Mutating a nanobody against a GIY-YIG domain-containing protein

The target is a GIY-YIG domain-containing protein, shown here in whole or in part: MNSGIAQPGKAEPQWYLYLLECQRGTYTGITNNLAKRYQAHCTGKGARYTRANPPIALLGAEPFEDRAAASRAEYQLKQQTPSQKRRWAKQWPIQLDAH

The starting nanobody, numbered sequentially like the target rather than by an antibody scheme, is: QVQLQESGGGLVQAGGSLRLSCAASGNISSNYRMGWYRQAPGKEREFVAAIGSGGYTRYADSVKGRFTISRDNAKNTVYLQMNSLKPEDTAVYYCASGFGDYWGQGTQVTVSS

Co-folded model of the target and the binder:
């Protein structure tokens, strides 16, 4: 599974909007390095929320060409209900150990 | 609020092709995201393909190389071009908005051997 394949004429993605499953709910964030950011969350170096509420899994990640686009999508996703966030994540399956 | 209407399903022989359409109407943002899912009898609904608001696409491994998702923003319509169809592709195909809050009614695709 590759989160970086673009339509013809699209630049390779540089940013991701992602959703983590945590012990008490979910965490929404953006990053330009998904593997490194997820590792930071898992080791207590990612965010105050995930240090207190450790991640269980990376549920999904949608690619974007730049930070501004990812940030606009992050704002939209954070306004959604937990079930809407989870449904969104299922459309964007991601595997950190592929390639 | 968004309404989604699928079309293009039908009966086709193995090796054939179909093109599904999902027309969206209502209160749609110009940068919407859409996905296709399918559900065969007695099975759970599974992800098929998605196109994000930025135009990036994703495919399930079982359809990669055979199916292509595309979008016509002027018509608020998303397409699923299905080539090299197999009996295993038989299912009701649904389109859904990117946050999963709106779903179409589904369109039946039946692939005979």
């Amino acid at each position: 599974m590759n989160s970086g394949i673009a339509q013809p004429g699209k630049a390779e993605p540089q940013w991701y909007l992602y959703l983590l499953e945590c012990q008490r709910g979910t965490y929404t964030g953006i990053t330009n390095n998904l593997a490194k950011r997820y590792q930071a969350h898992c080791t207590g170096k990612g965010a105050r929320y995930t240090r207190a509420n450790p991640p269980i899994a990376l549920l999904g990640a949608e690619p974007f060409e730049d930070r501004a686009a990812a940030s606009r999508a992050e704002y939209q996703l954070k306004q959604q209900t937990p079930s809407q966030k989870r449904r969104w994540a299922k459309q964007w399956p991601i595997q950190l150990d592929a390639h | 609020q968004v309404q989604l209407q699928e079309s293009g399903g039908g009966l086709v022989q193995a090796g054939g092709s179909l093109r599904l359409s999902c027309a969206a109407s209502g209160n749609i943002s110009s940068n919407y995201r859409m996905g296709w899912y399918r559900q065969a009898p007695g099975k759970e609904r599974e992800f098929v393909a998605a196109i994000g608001s930025g135009g990036y696409t994703r495919y399930a491994d079982s359809v990669k190389g055979r199916f292509t998702i595309s979008r016509d923003n002027a018509k608020n319509t998303v397409y699923l071009q299905m080539n090299s169809l197999k009996p295993e592709d038989t299912a009701v195909y649904y389109c859904a908005s990117g946050f999963g809050d709106y779903w179409g009614q589904g369109t039946q695709v039946t692939v005979s051997s």

All structures and changes in binding described here are predictions, not measurements.

Would S53F hurt the binder's hold on the target? Yes, it is predicted to hurt. Ser53, in CDR2, hydrogen-bonds through its backbone to the target's Glu62. Phenylalanine keeps that bond and adds packing against the target's Phe64, but the binder's Phe47 and Ala50 lose their contacts with the target's Pro93 and Trp92. The rigid ring may be awkward to fit here, though the contacts do not settle the cause. The starting design remains the incumbent, the best so far.

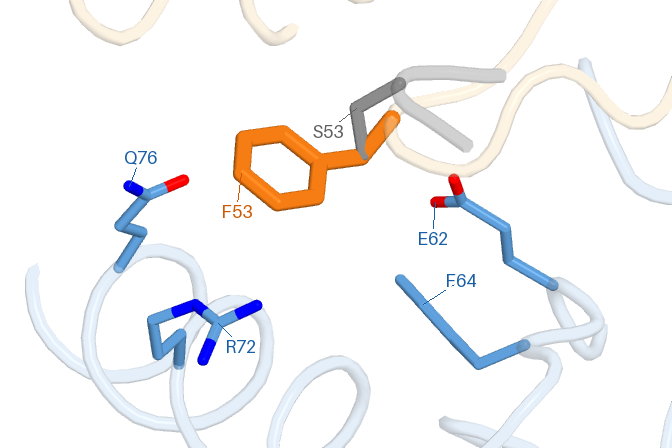
S53F beside the target's Glu62, Phe64, Arg72 and Gln76, with the old side chain gray, the new one orange and target residues blue. In every panel, a dashed line is a polar contact in that particular model; the discussion ignores those that don't recur across predictions.

What does Y56N do to affinity for the target? It lowers the predicted affinity. Tyr56, in CDR2, lies against the target's Pro13, Pro63, Phe64 and Glu65 and hydrogen-bonds to the backbone of its Ala11. With asparagine, the binder cannot be placed reliably on the target. A short amide can form hydrogen bonds, but it probably lacks the reach and flat surface of the ring. Tyr56 stays.

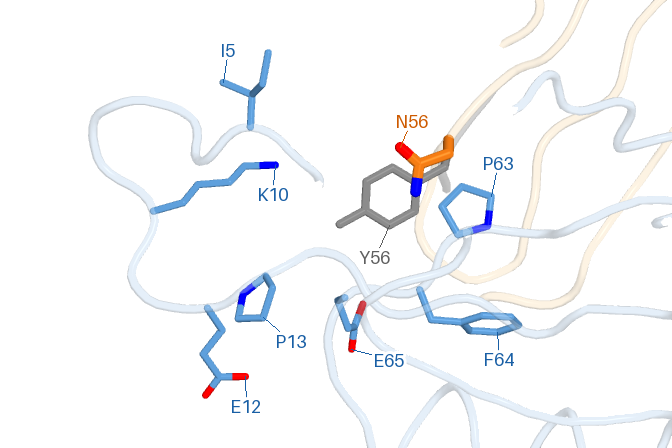
Y56N among target residues including Lys10, Pro13, Pro63, Phe64 and Glu65.

Does Y56G make this a weaker binder? Yes, a much weaker one by prediction. Glycine removes both the ring that covers the target's prolines and the hydroxyl suited to bonding with its backbone, and no dependable binding position emerges. Glycine may also loosen the loop, but the simplest inference is that the tyrosine side chain is an anchor.

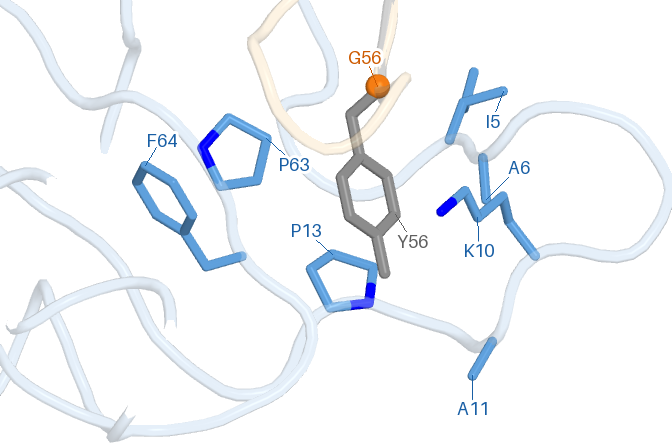
Y56G laid onto the incumbent's pose, near the target's Lys10, Ala11, Pro13, Pro63 and Phe64.

Is G52V worth making? Probably not, as binding is predicted to fall sharply. Gly52 of CDR2 only grazes the target's Glu62 and Trp92, which might look like a gap to fill. Yet with valine the complex has no convincing arrangement. There may be no room for a side chain, or the loop may need a backbone shape that glycine adopts more easily. Gly52 is kept.

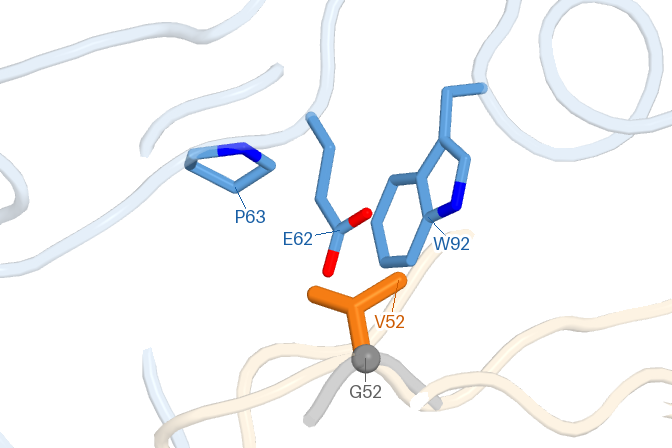
G52V superimposed on the incumbent's pose, with the target's Glu62, Pro63 and Trp92.

Would F99W hurt binding? No, it is predicted to have no real effect. Phe99, in CDR3, rests on a helical part of the target, against Gln76, Leu77, Gln80, Gln84 and Trp88. Tryptophan keeps this packing except at Gln84, which the binder's Asp101 also stops touching. The patch seems to accept a larger ring without rewarding it, and the incumbent stands.

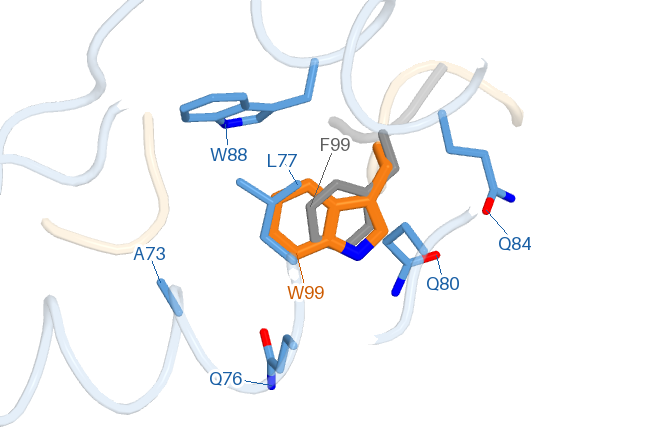
F99W with the target's Ala73, Gln76, Leu77, Gln80, Gln84 and Trp88.

What does S53G do to affinity? Nothing meaningful, as predicted affinity holds steady. The hydrogen bond to the target's Glu62 comes from the binder's backbone, so glycine makes it just as serine does. Elsewhere, the binder's Thr57 gains a hydrogen bond to the target's Gln7, while its Phe47 leaves the target's Pro93. The serine hydroxyl appears to contribute little, but removing it earns nothing, so the mutation is set aside.

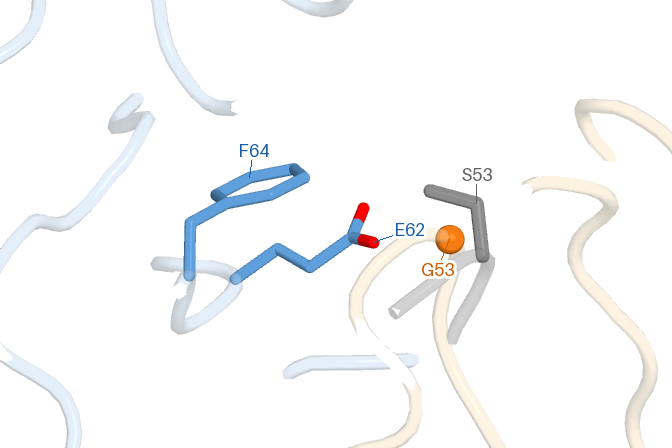
S53G next to the target's Glu62 and Phe64.

Does D101I weaken the binder? Yes, the predicted loss is large. Asp101, in CDR3, sits against the target's Gln84, with Gln80 and the positively charged Arg87 nearby. Isoleucine replaces a small acid with a branched hydrocarbon, and the model no longer finds a trustworthy complex. These polar surroundings probably suit a carboxylate far better than a side chain that cannot hydrogen-bond.

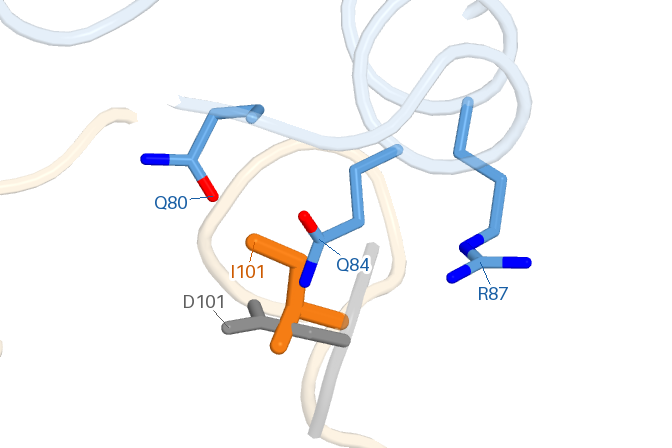
D101I placed on the incumbent's pose, beside the target's Gln80, Gln84 and Arg87.

Is D101E worth making? Not for binding, where no change is expected. Glutamate keeps the negative charge on a longer side chain. It gives up the packing on the target's Gln84 and only brushes Gln80, and the binder's Ser53 loses its bond to the target's Glu62. Since the result holds anyway, acidic or polar character seems to matter more than the exact contact. The incumbent keeps Asp101.

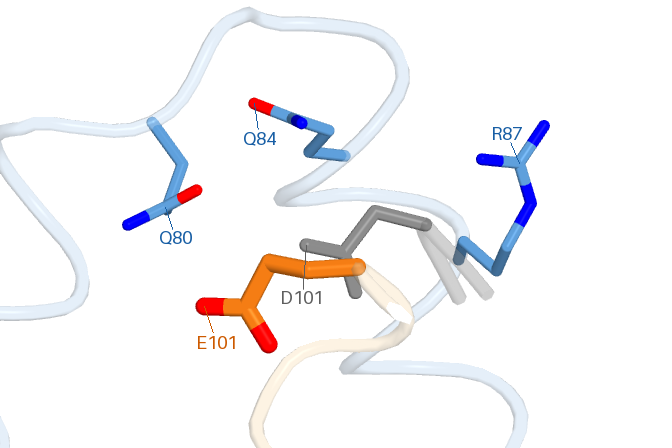
D101E with the target's Gln80, Gln84 and Arg87.

Would D101L hurt the binder's grip? Yes, it is predicted to hurt badly. The packing of Asp101 on the target's Gln84 gives way to a complex too uncertain to interpret. Leucine branches at the same carbon as aspartate and resembles it in shape, so its failure alongside isoleucine points to the loss of charge and polarity as the likely cause.

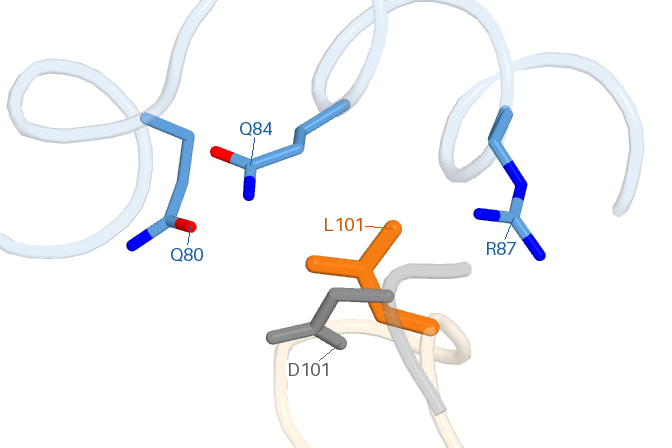
D101L near the target's Gln80, Gln84 and Arg87.

What does G98V do to affinity? It leaves the predicted affinity about where it was. Gly98, in CDR3, makes only faint contact with the target's Gln91. Valine packs on that residue and forms a backbone-to-backbone hydrogen bond with the target's Trp88, while the binder's Tyr37 and Phe99 gain hydrogen bonds. However, its Tyr37, Phe47 and Ala50 lose packing on the target's Gln91, Pro93 and Trp92, respectively. Gains and losses may simply cancel, and Gly98 stays.

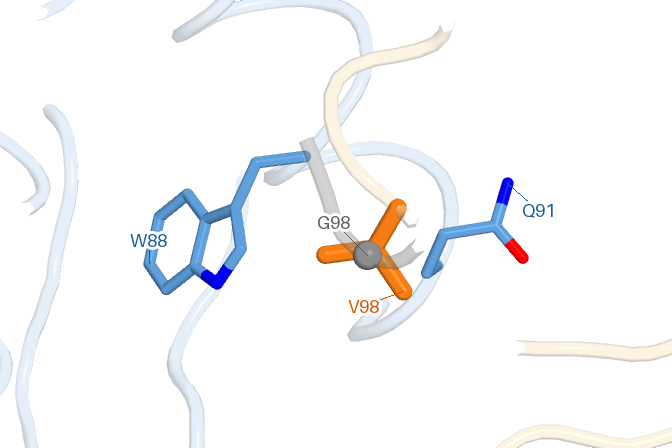
G98V alongside the target's Trp88 and Gln91.

Does G52L make the binder weaker? Yes, far weaker in the prediction. Where glycine skims the target's Glu62 and Trp92, leucine leaves the binder without a credible docking position. Moving the branch farther from the backbone than in valine brings no rescue. The light contact at Gly52 probably reflects a tight fit or a special loop shape rather than spare room.

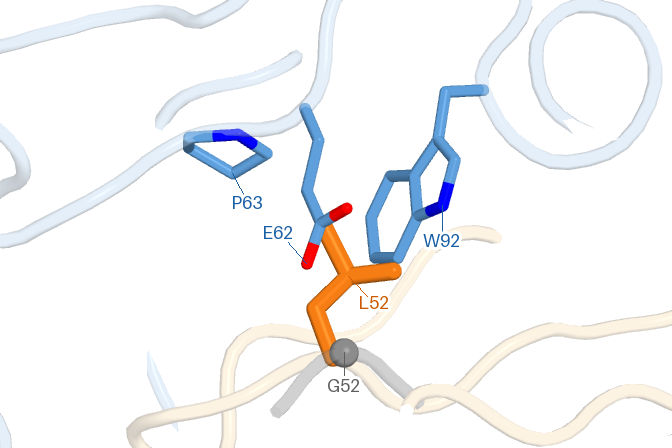
G52L overlaid on the incumbent's pose, with the target's Glu62, Pro63 and Trp92.

Is F99I worth making? Not for binding, which is predicted to stay much the same. Of the target residues that Phe99 covers, isoleucine still packs only on Gln80, letting go of Gln76, Leu77, Gln84 and Trp88. The contacts do not explain why this costs so little. An aromatic ring seems to be optional here, though the incumbent retains it.

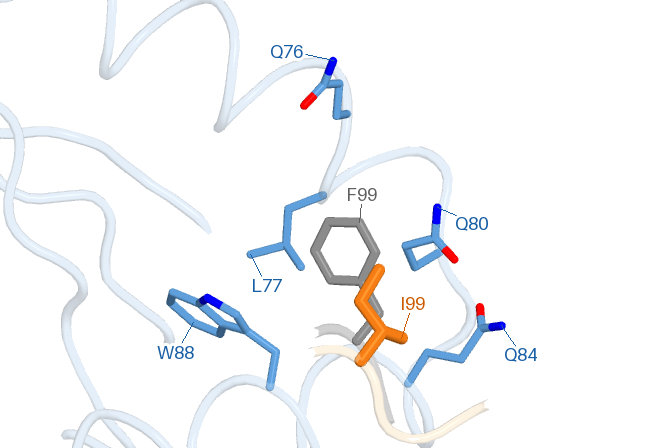
F99I facing the target's Gln76, Leu77, Gln80, Gln84 and Trp88.

Would S53L hurt binding? No, it is actually predicted to help. Leucine preserves the backbone bond to the target's Glu62 and adds nonpolar packing on its Phe64. The binder's Arg33, in CDR1, also comes to rest on the target's Trp88, although Asp101 loses touch with the target's Gln84. Phenylalanine reaches Phe64 too and fares worse, so that contact alone is not the explanation. Perhaps the smaller, more adaptable leucine supplies it with less strain. The S53L design becomes the incumbent.

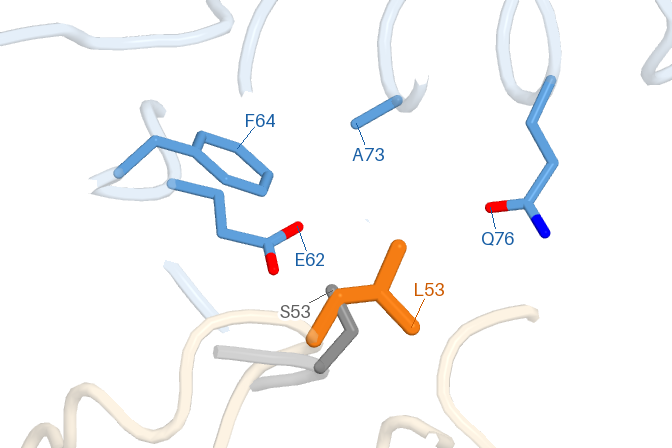
S53L with the target's Glu62, Phe64, Ala73 and Gln76.

What does G100P do to affinity? It raises the predicted affinity. In the incumbent, Gly100 of CDR3 scarcely meets the target's Arg87, whereas proline hydrogen-bonds to it through the backbone. The binder's Leu53 also reaches the target's Ala73, and its Arg58 bonds to the backbone of the target's Lys90 and Gln91, while Tyr37, Phe47 and Ala50 give up some packing. Proline restricts the backbone and may hold CDR3 in a shape ready to bind. G100P joins S53L in the incumbent.

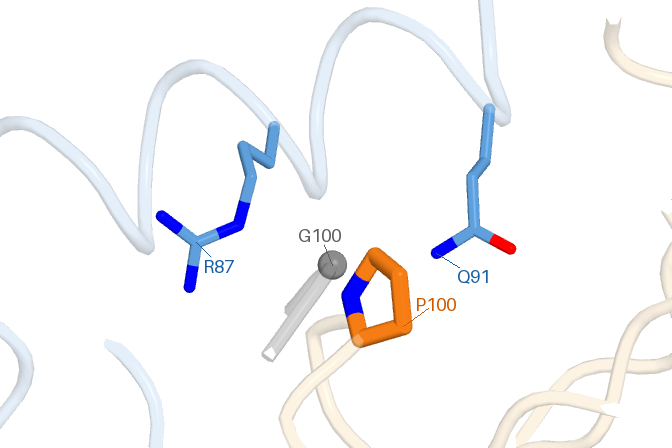
G100P beside the target's Arg87 and Gln91.

Does Y56V make this a weaker binder? Yes, it is expected to be much weaker. Tyr56 now packs on the target's Lys10 as well as Pro13, Pro63, Phe64 and Glu65, and it still bonds to the Ala11 backbone. With valine, the binder's placement becomes unreliable. A small hydrophobic group presumably cannot span this surface, and it offers no side-chain hydrogen bond. The incumbent is unchanged.

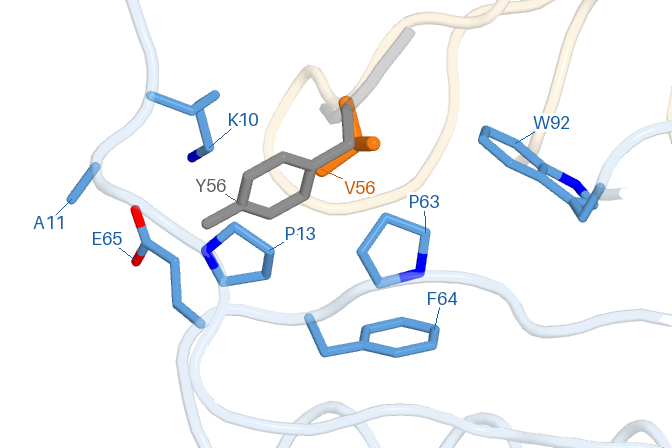
Y56V laid onto the incumbent's pose, among the target's Lys10, Ala11, Pro13, Pro63, Phe64, Glu65 and Trp92.

Is F99L worth making? Not for binding, since no real change is predicted. Like Phe99 in the incumbent, leucine packs on the target's Gln80, Gln84 and Trp88 and shares a backbone hydrogen bond with Trp88. It loses the target's Leu77 but gains a backbone bond to Gln91, while the binder's Asp101 drops a hydrogen bond to the target's Gln84. The position again appears tolerant of different hydrophobic shapes, and Phe99 remains.

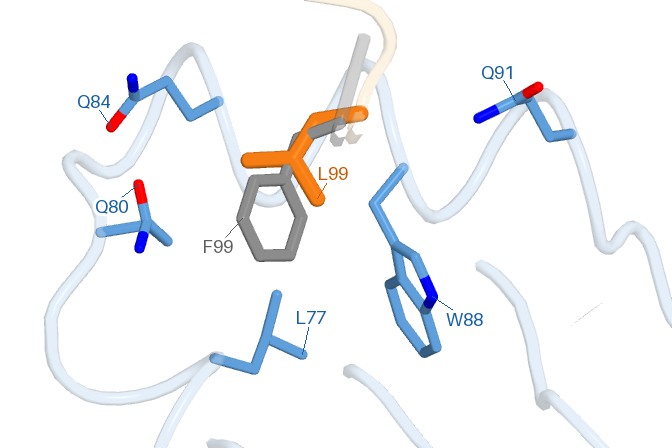
F99L with the target's Leu77, Gln80, Gln84, Trp88 and Gln91.

Would R58S hurt the binder's hold? No, the prediction is that it helps. Arg58, at the end of CDR2, packs on the target's Gln91, Trp92 and Pro93 and bonds to the backbone of Lys90 and Gln91. Serine keeps only the Gln91 backbone bond and the Trp92 packing, and the binder's Ala50 regains contact with the target's Gln91. The contacts alone do not account for the gain. A short side chain may let the surfaces settle together and avoid the cost of immobilizing a long, charged one. R58S enters the incumbent.

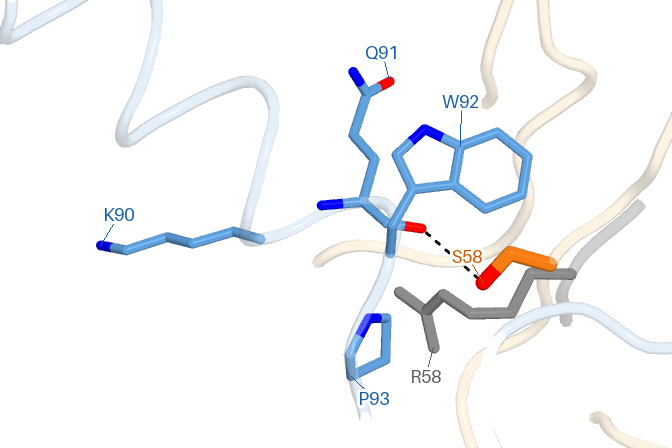
R58S against the target's Lys90, Gln91, Trp92 and Pro93.

What does Y56I do to affinity? It lowers the predicted affinity greatly. Isoleucine retains only the target's Pro63 from the broad surface that tyrosine covers, and the bond to the Ala11 backbone disappears. The whole binder shifts, with Leu53 losing the target's Glu62 and Ala73, and Ala50 losing the target's Gln91. This suggests that Tyr56 helps position the rest of the interface, and it is kept.

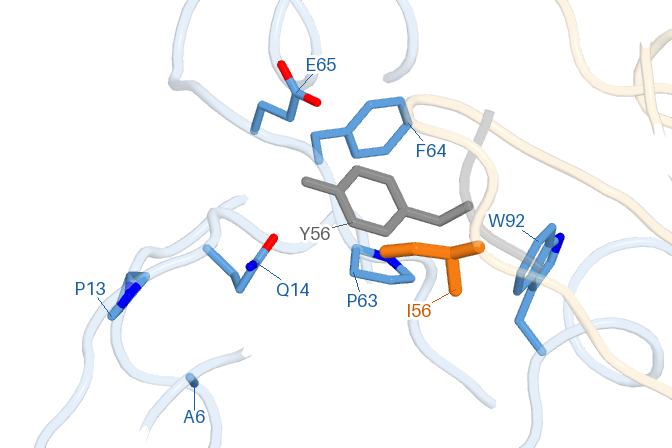
Y56I among target residues including Pro13, Pro63, Phe64, Glu65 and Trp92.

The best design overall carries S53L, G100P and R58S. It is predicted to bind far better than the starting nanobody, and its interface is modelled with confidence.

Its sequence is: QVQLQESGGGLVQAGGSLRLSCAASGNISSNYRMGWYRQAPGKEREFVAAIGLGGYTSYADSVKGRFTISRDNAKNTVYLQMNSLKPEDTAVYYCASGFPDYWGQGTQVTVSS

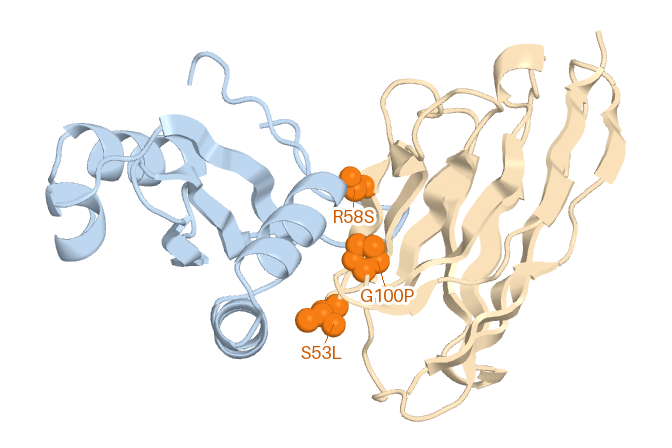
The final complex, with the target pale blue, the binder pale orange and the side chains that differ from the start as orange spheres.

For this target, the predictions favor a binder anchored through CDR2. Tyrosine at position 56 covers the target's surface around Pro13, Pro63 and Phe64 and bonds to the Ala11 backbone, and every smaller replacement tried does worse, though no other aromatic is tested. Position 52 favors glycine. Position 53 does best with leucine, which packs on the target's Phe64 and Ala73 while its backbone holds Glu62. At position 58, a small serine suits the target's Gln91 and Trp92 better than arginine does.

In CDR3, the predictions favor proline at 100 and an acid at 101, where aspartate in the final model hydrogen-bonds to the target's Gln84 and forms a salt bridge with its Arg87. Position 99 accepts each hydrophobic side chain tried, and 98 takes glycine or valine. The binder's Arg33 forms a salt bridge with the target's Glu62, and its Phe47 and Ala50 pack on the target's Gln91, but these positions are never varied. The changes to avoid are removing the ring at 56, adding bulk at 52, putting phenylalanine at 53 and making 101 hydrophobic.